The binder covered a patch of strands and neighboring loops on a DUF3168 domain-containing protein, a surface where hydrophobic side chains lay beside polar and charged ones.

Target sequence: MTTPPSAFPDVEKLVVDVLKADPALAGVTVAAQAPAGFDGTQNAVLVNRRGGAWIGDLHVDKPLIEFEVYAPTKTAAHVLANAARRALLATLGKQLGAHVVSDAEEKDGPRWMPDYLYRGANRYLCVIQLSLNVF

Starting minibinder, 90 residues: GRLLTEDELAEVIKELEKILIKKFKEYSKHIRKQFKRSKETMKNLWKMAKKSGFPATETALIIIHFMLEKLKIDFEEVEEEVEKILKKLQ

Folding the sequences together gives this model.
Amino acid sequence: MTTPPSAFPDVEKLVVDVLKADPALAGVTVAAQAPAGFDGTQNAVLVNRRGGAWIGDLHVDKPLIEFEVYAPTKTAAHVLANAARRALLATLGKQLGAHVVSDAEEKDGPRWMPDYLYRGANRYLCVIQLSLNVF
Amino acid sequence: GRLLTEDELAEVIKELEKILIKKFKEYSKHIRKQFKRSKETMKNLWKMAKKSGFPATETALIIIHFMLEKLKIDFEEVEEEVEKILKKLQ
């Protein structure tokens, strides 16, 4: 049996890289943390791991990925939210870094939730759970 | 440990599908469909396990657990059948 990894995959970085590479998100800020000067009016996708289970003896990680999507209008935010959703679900079956995405399940579809921290900015939230076989 | 060959991968997949169809006959169409849909994923799991030096039995187990989870079959329901597949690789 191979040695189990000492840490969970950096899934936030992996997802950010996938979304940054998607043509539908060209020019959109994709990050694990709001950039300096962010006020919610920018086109942005913020990616965070909301937990999930590690199944060490099977080398499987099951992160819940939440992404917050902002844009200058509600319609634009909805378009970006669907693009980010499609890009992440499309990783199913593919190699992601040193891992394989063996499952991708939408847990909460794009939900409009204005962000009152940023003066009611247009924000959609989406949650997708990935299963990653870790190698 | 030795690595899982491509021929052994094909045999593991074939034997697993056969065992699952035999045990869950009323779901045979669904099982065949899921194996067909999952072929690329299983091949990628095998490639990454091989690249990372996983032994043959561990690689087979990774693929078997992936398919069981996809089909929502508890490992305990098929533990004896799975052990027979793994024994052939030892």

At the outset, the binder's second helix lay against target Gly93, Val100 and Phe135, while its third helix reached target Leu58, Lys62 and Ser102. All structures and binding outcomes here were predicted, and none were measured. Each candidate was made from the incumbent, the best design up to that point.

## Candidate 1

As a result of editing Asn44 to Met and Leu45 to Phe in helix 2, predicted affinity fell sharply. Asn44 had hydrogen-bonded to the backbone of target Gly93, and Leu45 had rested against target Val100, Asn133 and Phe135. No reliable pose emerged; either the missing amide or the bulkier ring could have been responsible.

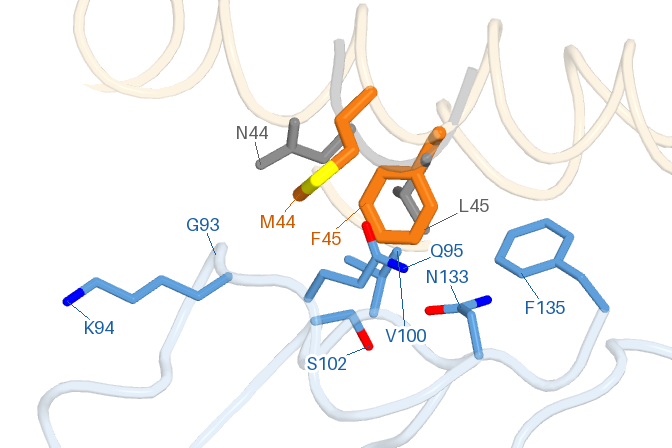
Asn44 to Met and Leu45 to Phe near target Gly93, Val100 and Phe135, with old side chains gray, new ones orange and target residues blue. These views use one predicted model apiece and draw its polar contacts as dashes; only those that persist from model to model count as bonds in the text.

## Candidate 2

The variant with His30 to Lys, Met48 to Gln and Phe66 to His came out far behind the incumbent in predicted affinity. His30 had made no stable contact, but Met48 had covered target Gln95, Ala98, Val100 and Phe135, and Phe66 had met target Ser102. Making two hydrophobic contacts more polar may explain why the binder could not be placed confidently.

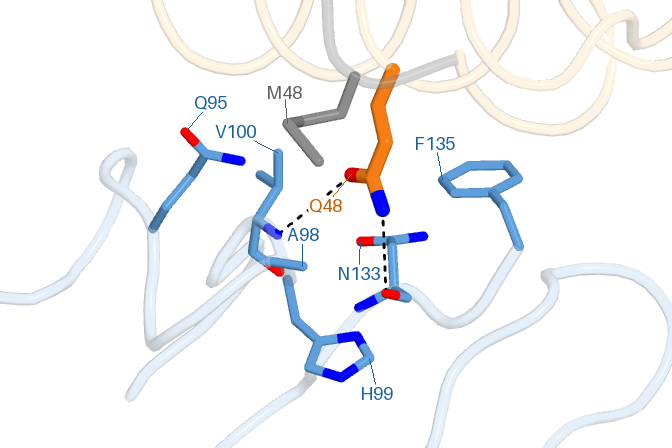
Met48 to Gln beside target Gln95, Ala98, Val100 and Phe135.

## Candidate 3

With Ser52 to Leu in helix 2, the complex was predicted to form much less readily. Serine had only grazed target Phe135, and the variant had no dependable pose, so the contacts left this loss unexplained.

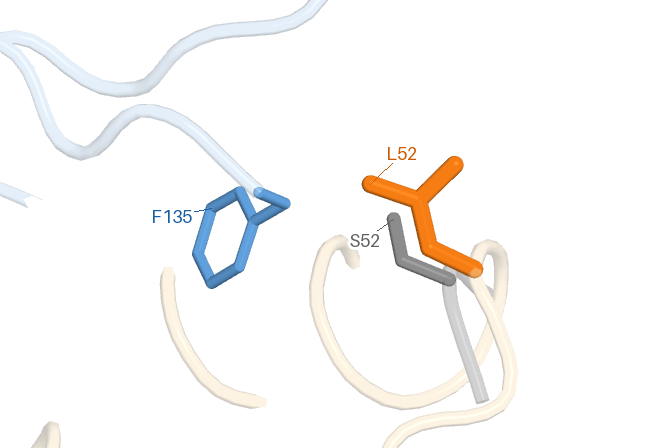
Ser52 to Leu beside target Phe135.

## Candidate 4

After Glu17 to Lys and Met48 to Ala, predicted affinity increased, and both edits were carried forward. Position 17, in helix 1, made no lasting target contact. Of methionine's four target partners, Ala48 kept only Phe135. Elsewhere, binder Glu58 gained packing and a hydrogen bond with target Thr2, binder Ile62 reached target Phe135, and binder Thr41 left target Ser102.

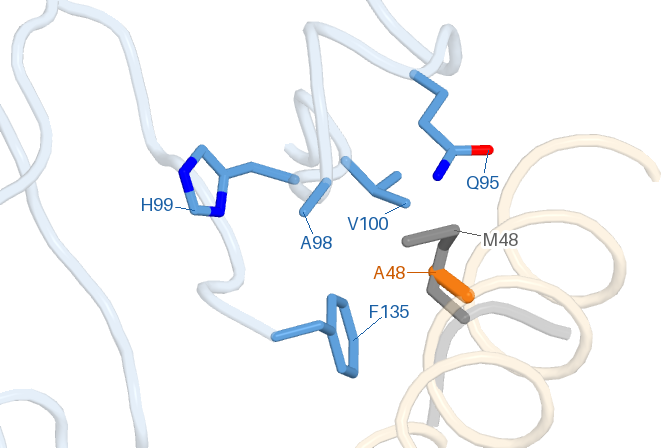
Met48 to Ala near target Gln95, Val100 and Phe135.

## Candidate 5

The reversal Ala48 to Met came out about even in predicted affinity and was not kept. Methionine regained target Gln95, Ala98 and Val100, while binder Ile62 lost target Phe135. The long side chain thus appeared dispensable. The tie also suggested that Lys17 had contributed to the preceding gain, though no contact showed how.

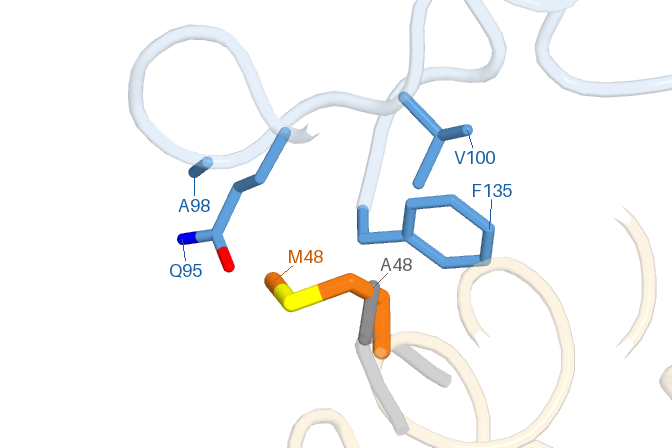
Ala48 to Met near target Gln95, Ala98, Val100 and Phe135.

## Candidate 6

Given Thr41 to Val and Glu69 to Gln, the complex was expected to form less readily. Binder position 41 shifted from target Gly93 to Leu92 and Ser102. In helix 3, neutral Gln69 gave up the salt bridge to target Lys62, and binder Lys70 lost its hydrogen bond to the target Ser102 backbone. Removing the charge was a plausible cause, but was not tested alone.

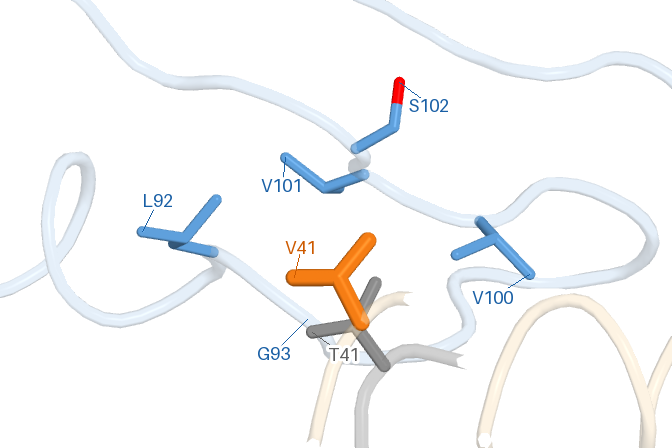
Thr41 to Val near target Leu92, Gly93 and Ser102.

## Candidate 7

Following Phe54 to Tyr, in the loop between helices 2 and 3, predicted affinity held and the incumbent stayed. Phenylalanine had nestled among target Thr2, His59 and Phe135. Tyrosine preserved the packing with Thr2 and Phe135 and hydrogen-bonded to His59, for no evident benefit.

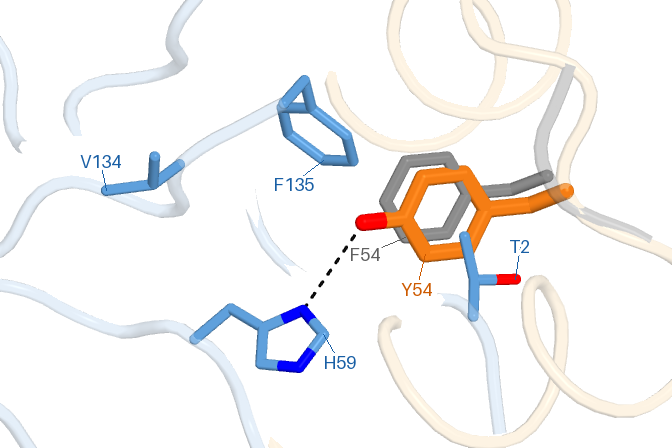
Phe54 to Tyr among target Thr2, His59 and Phe135.

## Candidate 8

Set against the incumbent, Ala49 to Ser with Phe54 to Leu came out roughly level in computed affinity, and neither was retained. Ser49 only brushed target Phe135, where alanine had packed. Leu54 lost target His59 but kept Thr2 and Phe135, suggesting that a nonaromatic hydrophobic side chain could serve in this loop.

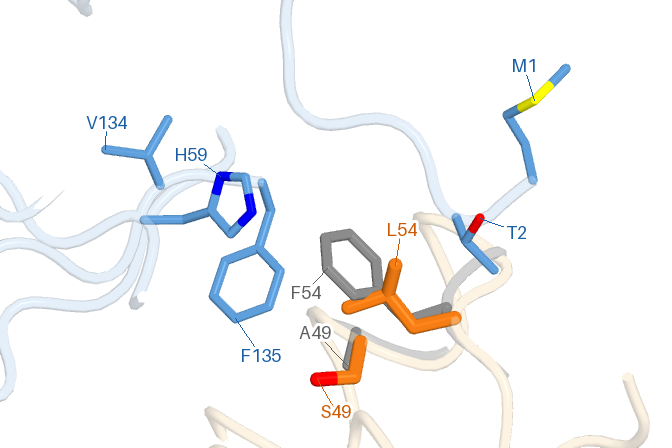
Ala49 to Ser and Phe54 to Leu near target Thr2, His59 and Phe135.

## Candidate 9

With Gln34 to Glu, Ser52 to His and Ile62 to Met, the complex was predicted to form more readily, making this the incumbent. Position 34 had no steady target partner. His52 and Met62 lay against target Phe135, as their predecessors had, while binder Ala49 loosened from it. The new side chains may have fitted that ring better, but no single edit could be credited.

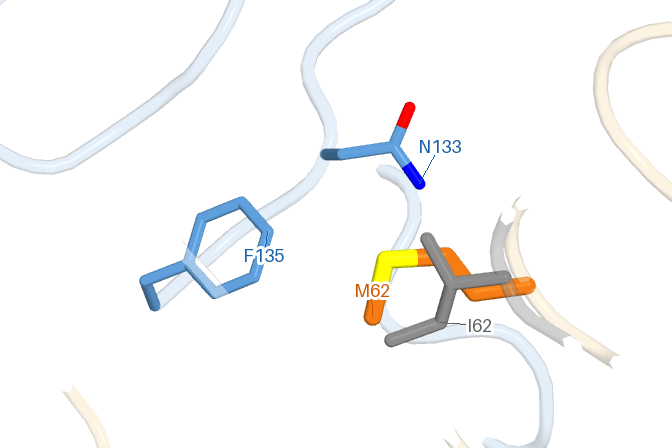
Ile62 to Met beside target Asn133 and Phe135.

## Candidate 10

As a result of Leu45 to Ser, Phe54 to Leu and Lys70 to Glu, modelled affinity dropped steeply, and no convincing pose remained. Lys70 had bonded to the target Ser102 backbone and formed a salt bridge with target Asp103, which glutamate would tend to repel. Serine removed hydrophobic bulk facing target Val100 and Phe135. Since Leu54 had been tolerated earlier, the other two edits were likelier causes.

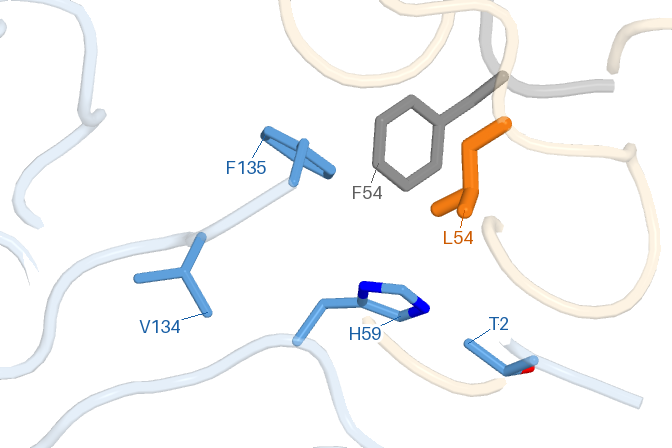
Phe54 to Leu near target Thr2, His59 and Phe135.

## Candidate 11

The combination of Phe54 to Ser, Met62 to Trp and His65 to Val trailed far behind in predicted affinity. Phe54 and Met62 had both touched target Phe135, and His65 had touched target Leu58. Serine may have left a gap and tryptophan may have crowded the ring, but there was no trustworthy pose to confirm either.

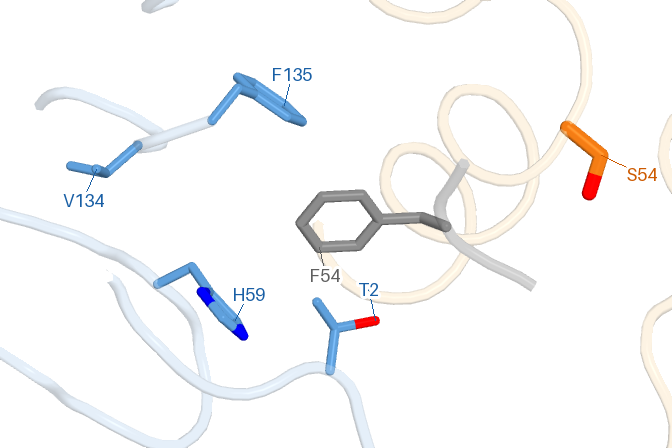
Phe54 to Ser, overlaid on the incumbent's pose, near target Thr2, His59 and Phe135.

## Candidate 12

With Phe54 to Gln, the complex was expected to form far less readily. Glutamine lost target Thr2 and His59 and scarcely reached Phe135. Binder Glu58 also lost its packing against target Met1 and its hydrogen bonds to Thr2. This lone edit suggested that a hydrophobic residue at 54 supported the neighboring polar contacts as well as its own.

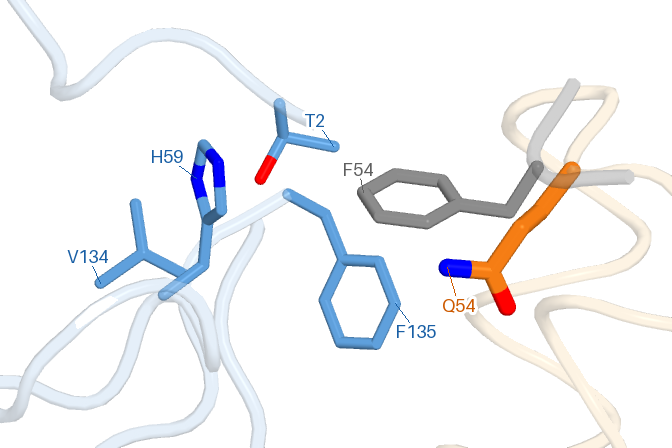
Phe54 to Gln near target Thr2, His59 and Phe135.

## Candidate 13

After Ala49 to Gly, Pro55 to Ala and Glu58 to Asp, predicted affinity decreased. Binder positions 49 and 55 made only glancing contact before and after. The shorter Asp58 kept both hydrogen bonds to target Thr2 but no longer packed against it. That loss, or added flexibility from introducing glycine and removing proline, could have accounted for the decline.

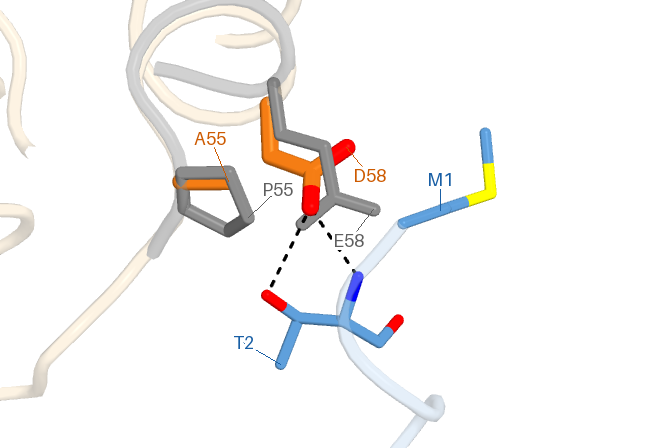
Pro55 to Ala and Glu58 to Asp beside target Met1 and Thr2.

## Candidate 14

Asn44 to Asp with Leu45 to Phe came out far behind in computed affinity, without a credible pose. Unlike asparagine, a charged aspartate side chain could not donate a hydrogen bond to the target Gly93 backbone. Phe45 had now appeared in two large losses, consistent with crowding near target Val100 and Phe135, although Asn44 had been replaced both times.

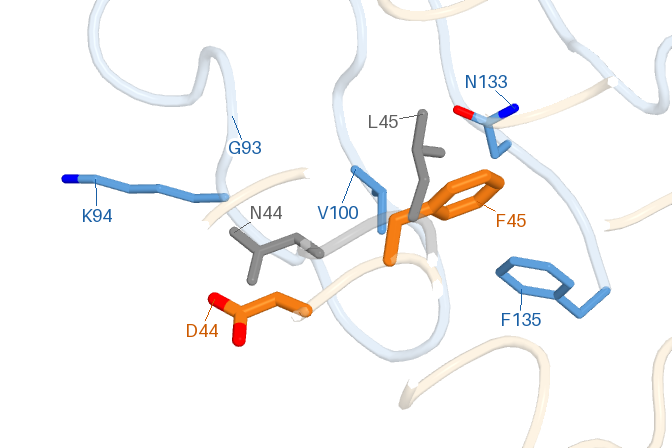
Asn44 to Asp and Leu45 to Phe near target Gly93, Val100 and Phe135.

## Candidate 15

With Ile21 to Val, the complex was predicted to form about as readily, and the incumbent stood. This helix 1 position had no consistent target contact with either residue, which probably explained the indifference.

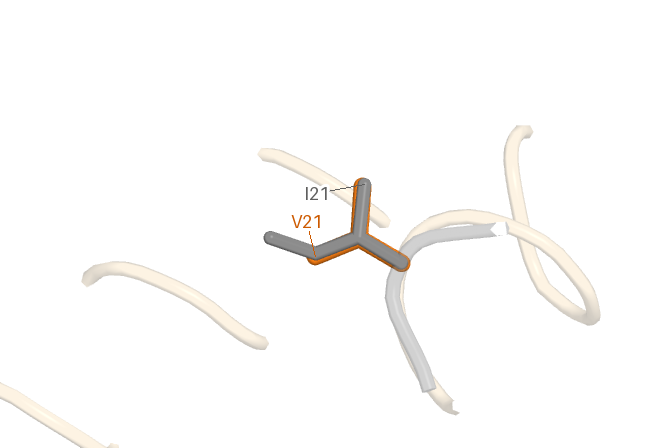
Ile21 to Val, with no target residue near enough to draw.

## Candidate 16

Following His52 to Met and Phe66 to Asn, predicted affinity fell greatly. Met52 still rested on target Phe135, while Asn66 traded packing against target Ser102 for hydrogen bonds to its backbone and side chain. Binder Lys70 lost its salt bridge to target Asp103. New hydrogen bonds must repay the cost of shedding water, and these perhaps did not, though Met52 could also have contributed.

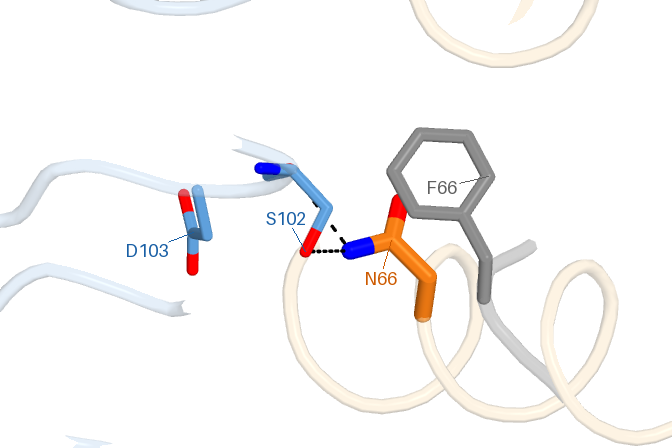
Phe66 to Asn beside target Ser102 and Asp103.

## Candidate 17

The variant carrying Asn44 to Ile, Phe54 to Thr and His65 to Leu finished far below the incumbent in modelled affinity and could not be positioned reliably. Isoleucine lacked the amide that had bonded to target Gly93, and threonine offered less hydrophobic surface to target Phe135. Any effect of Leu65, opposite target Leu58, could not be separated out.

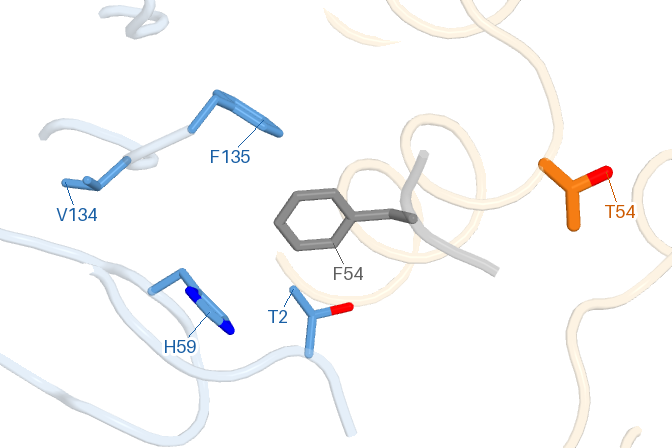
Phe54 to Thr, overlaid on the incumbent's pose, near target Thr2, His59 and Phe135.

## Candidate 18

With Phe66 to Val in helix 3, the complex was predicted to form more readily, and the edit was kept. Both side chains sat against target Ser102, so the contacts alone did not explain the gain. A compact nonpolar group may have suited this strand better than a large ring.

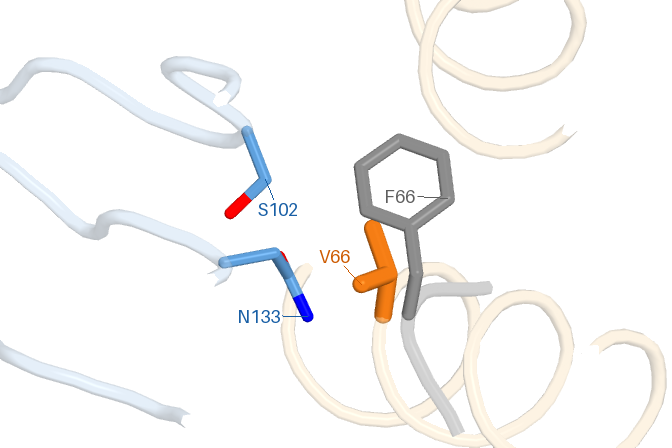
Phe66 to Val beside target Ser102 and Asn133.

## The resulting design

Candidate 18 was the best overall, with predicted binding far better than at the start and a confidently modelled interface. It carried Glu17 to Lys, Gln34 to Glu, Met48 to Ala, Ser52 to His, Ile62 to Met and Phe66 to Val.

Final sequence: GRLLTEDELAEVIKELKKILIKKFKEYSKHIRKEFKRSKETMKNLWKAAKKHGFPATETALMIIHVMLEKLKIDFEEVEEEVEKILKKLQ

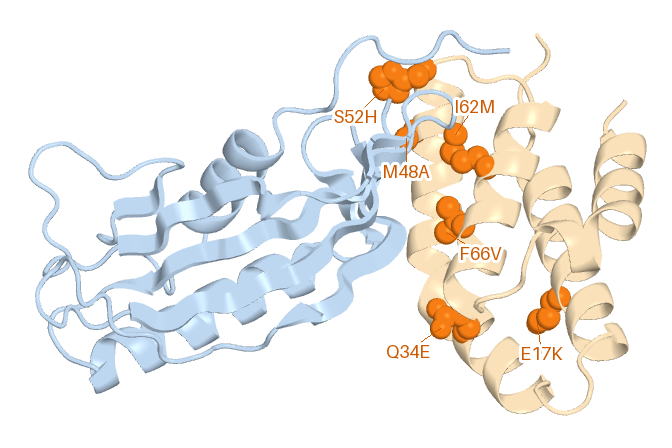
The whole final complex, with the target pale blue, the binder pale orange and side chains that differ from the start as orange spheres.

The predictions favored a binder that surrounded target Phe135, here with Leu45, Ala48, His52, Phe54 and Met62. Binder position 54 called for a sizable hydrophobic or aromatic group, position 48 accepted alanine or methionine, and position 66 did best with valine against target Ser102. Around this core, the favored designs kept binder Asn44 bonded to target Gly93, Glu58 to target Thr2, Glu69 to target Lys62, and Lys70 to target Ser102 and Asp103.

The clearest things to avoid in the binder were glutamine at 54 and leucine at 52, each tested alone. On the weaker evidence of combined edits, the predictions also disfavored replacing Asn44 or Leu45, making position 66 polar, and removing either salt bridge at 69 or 70.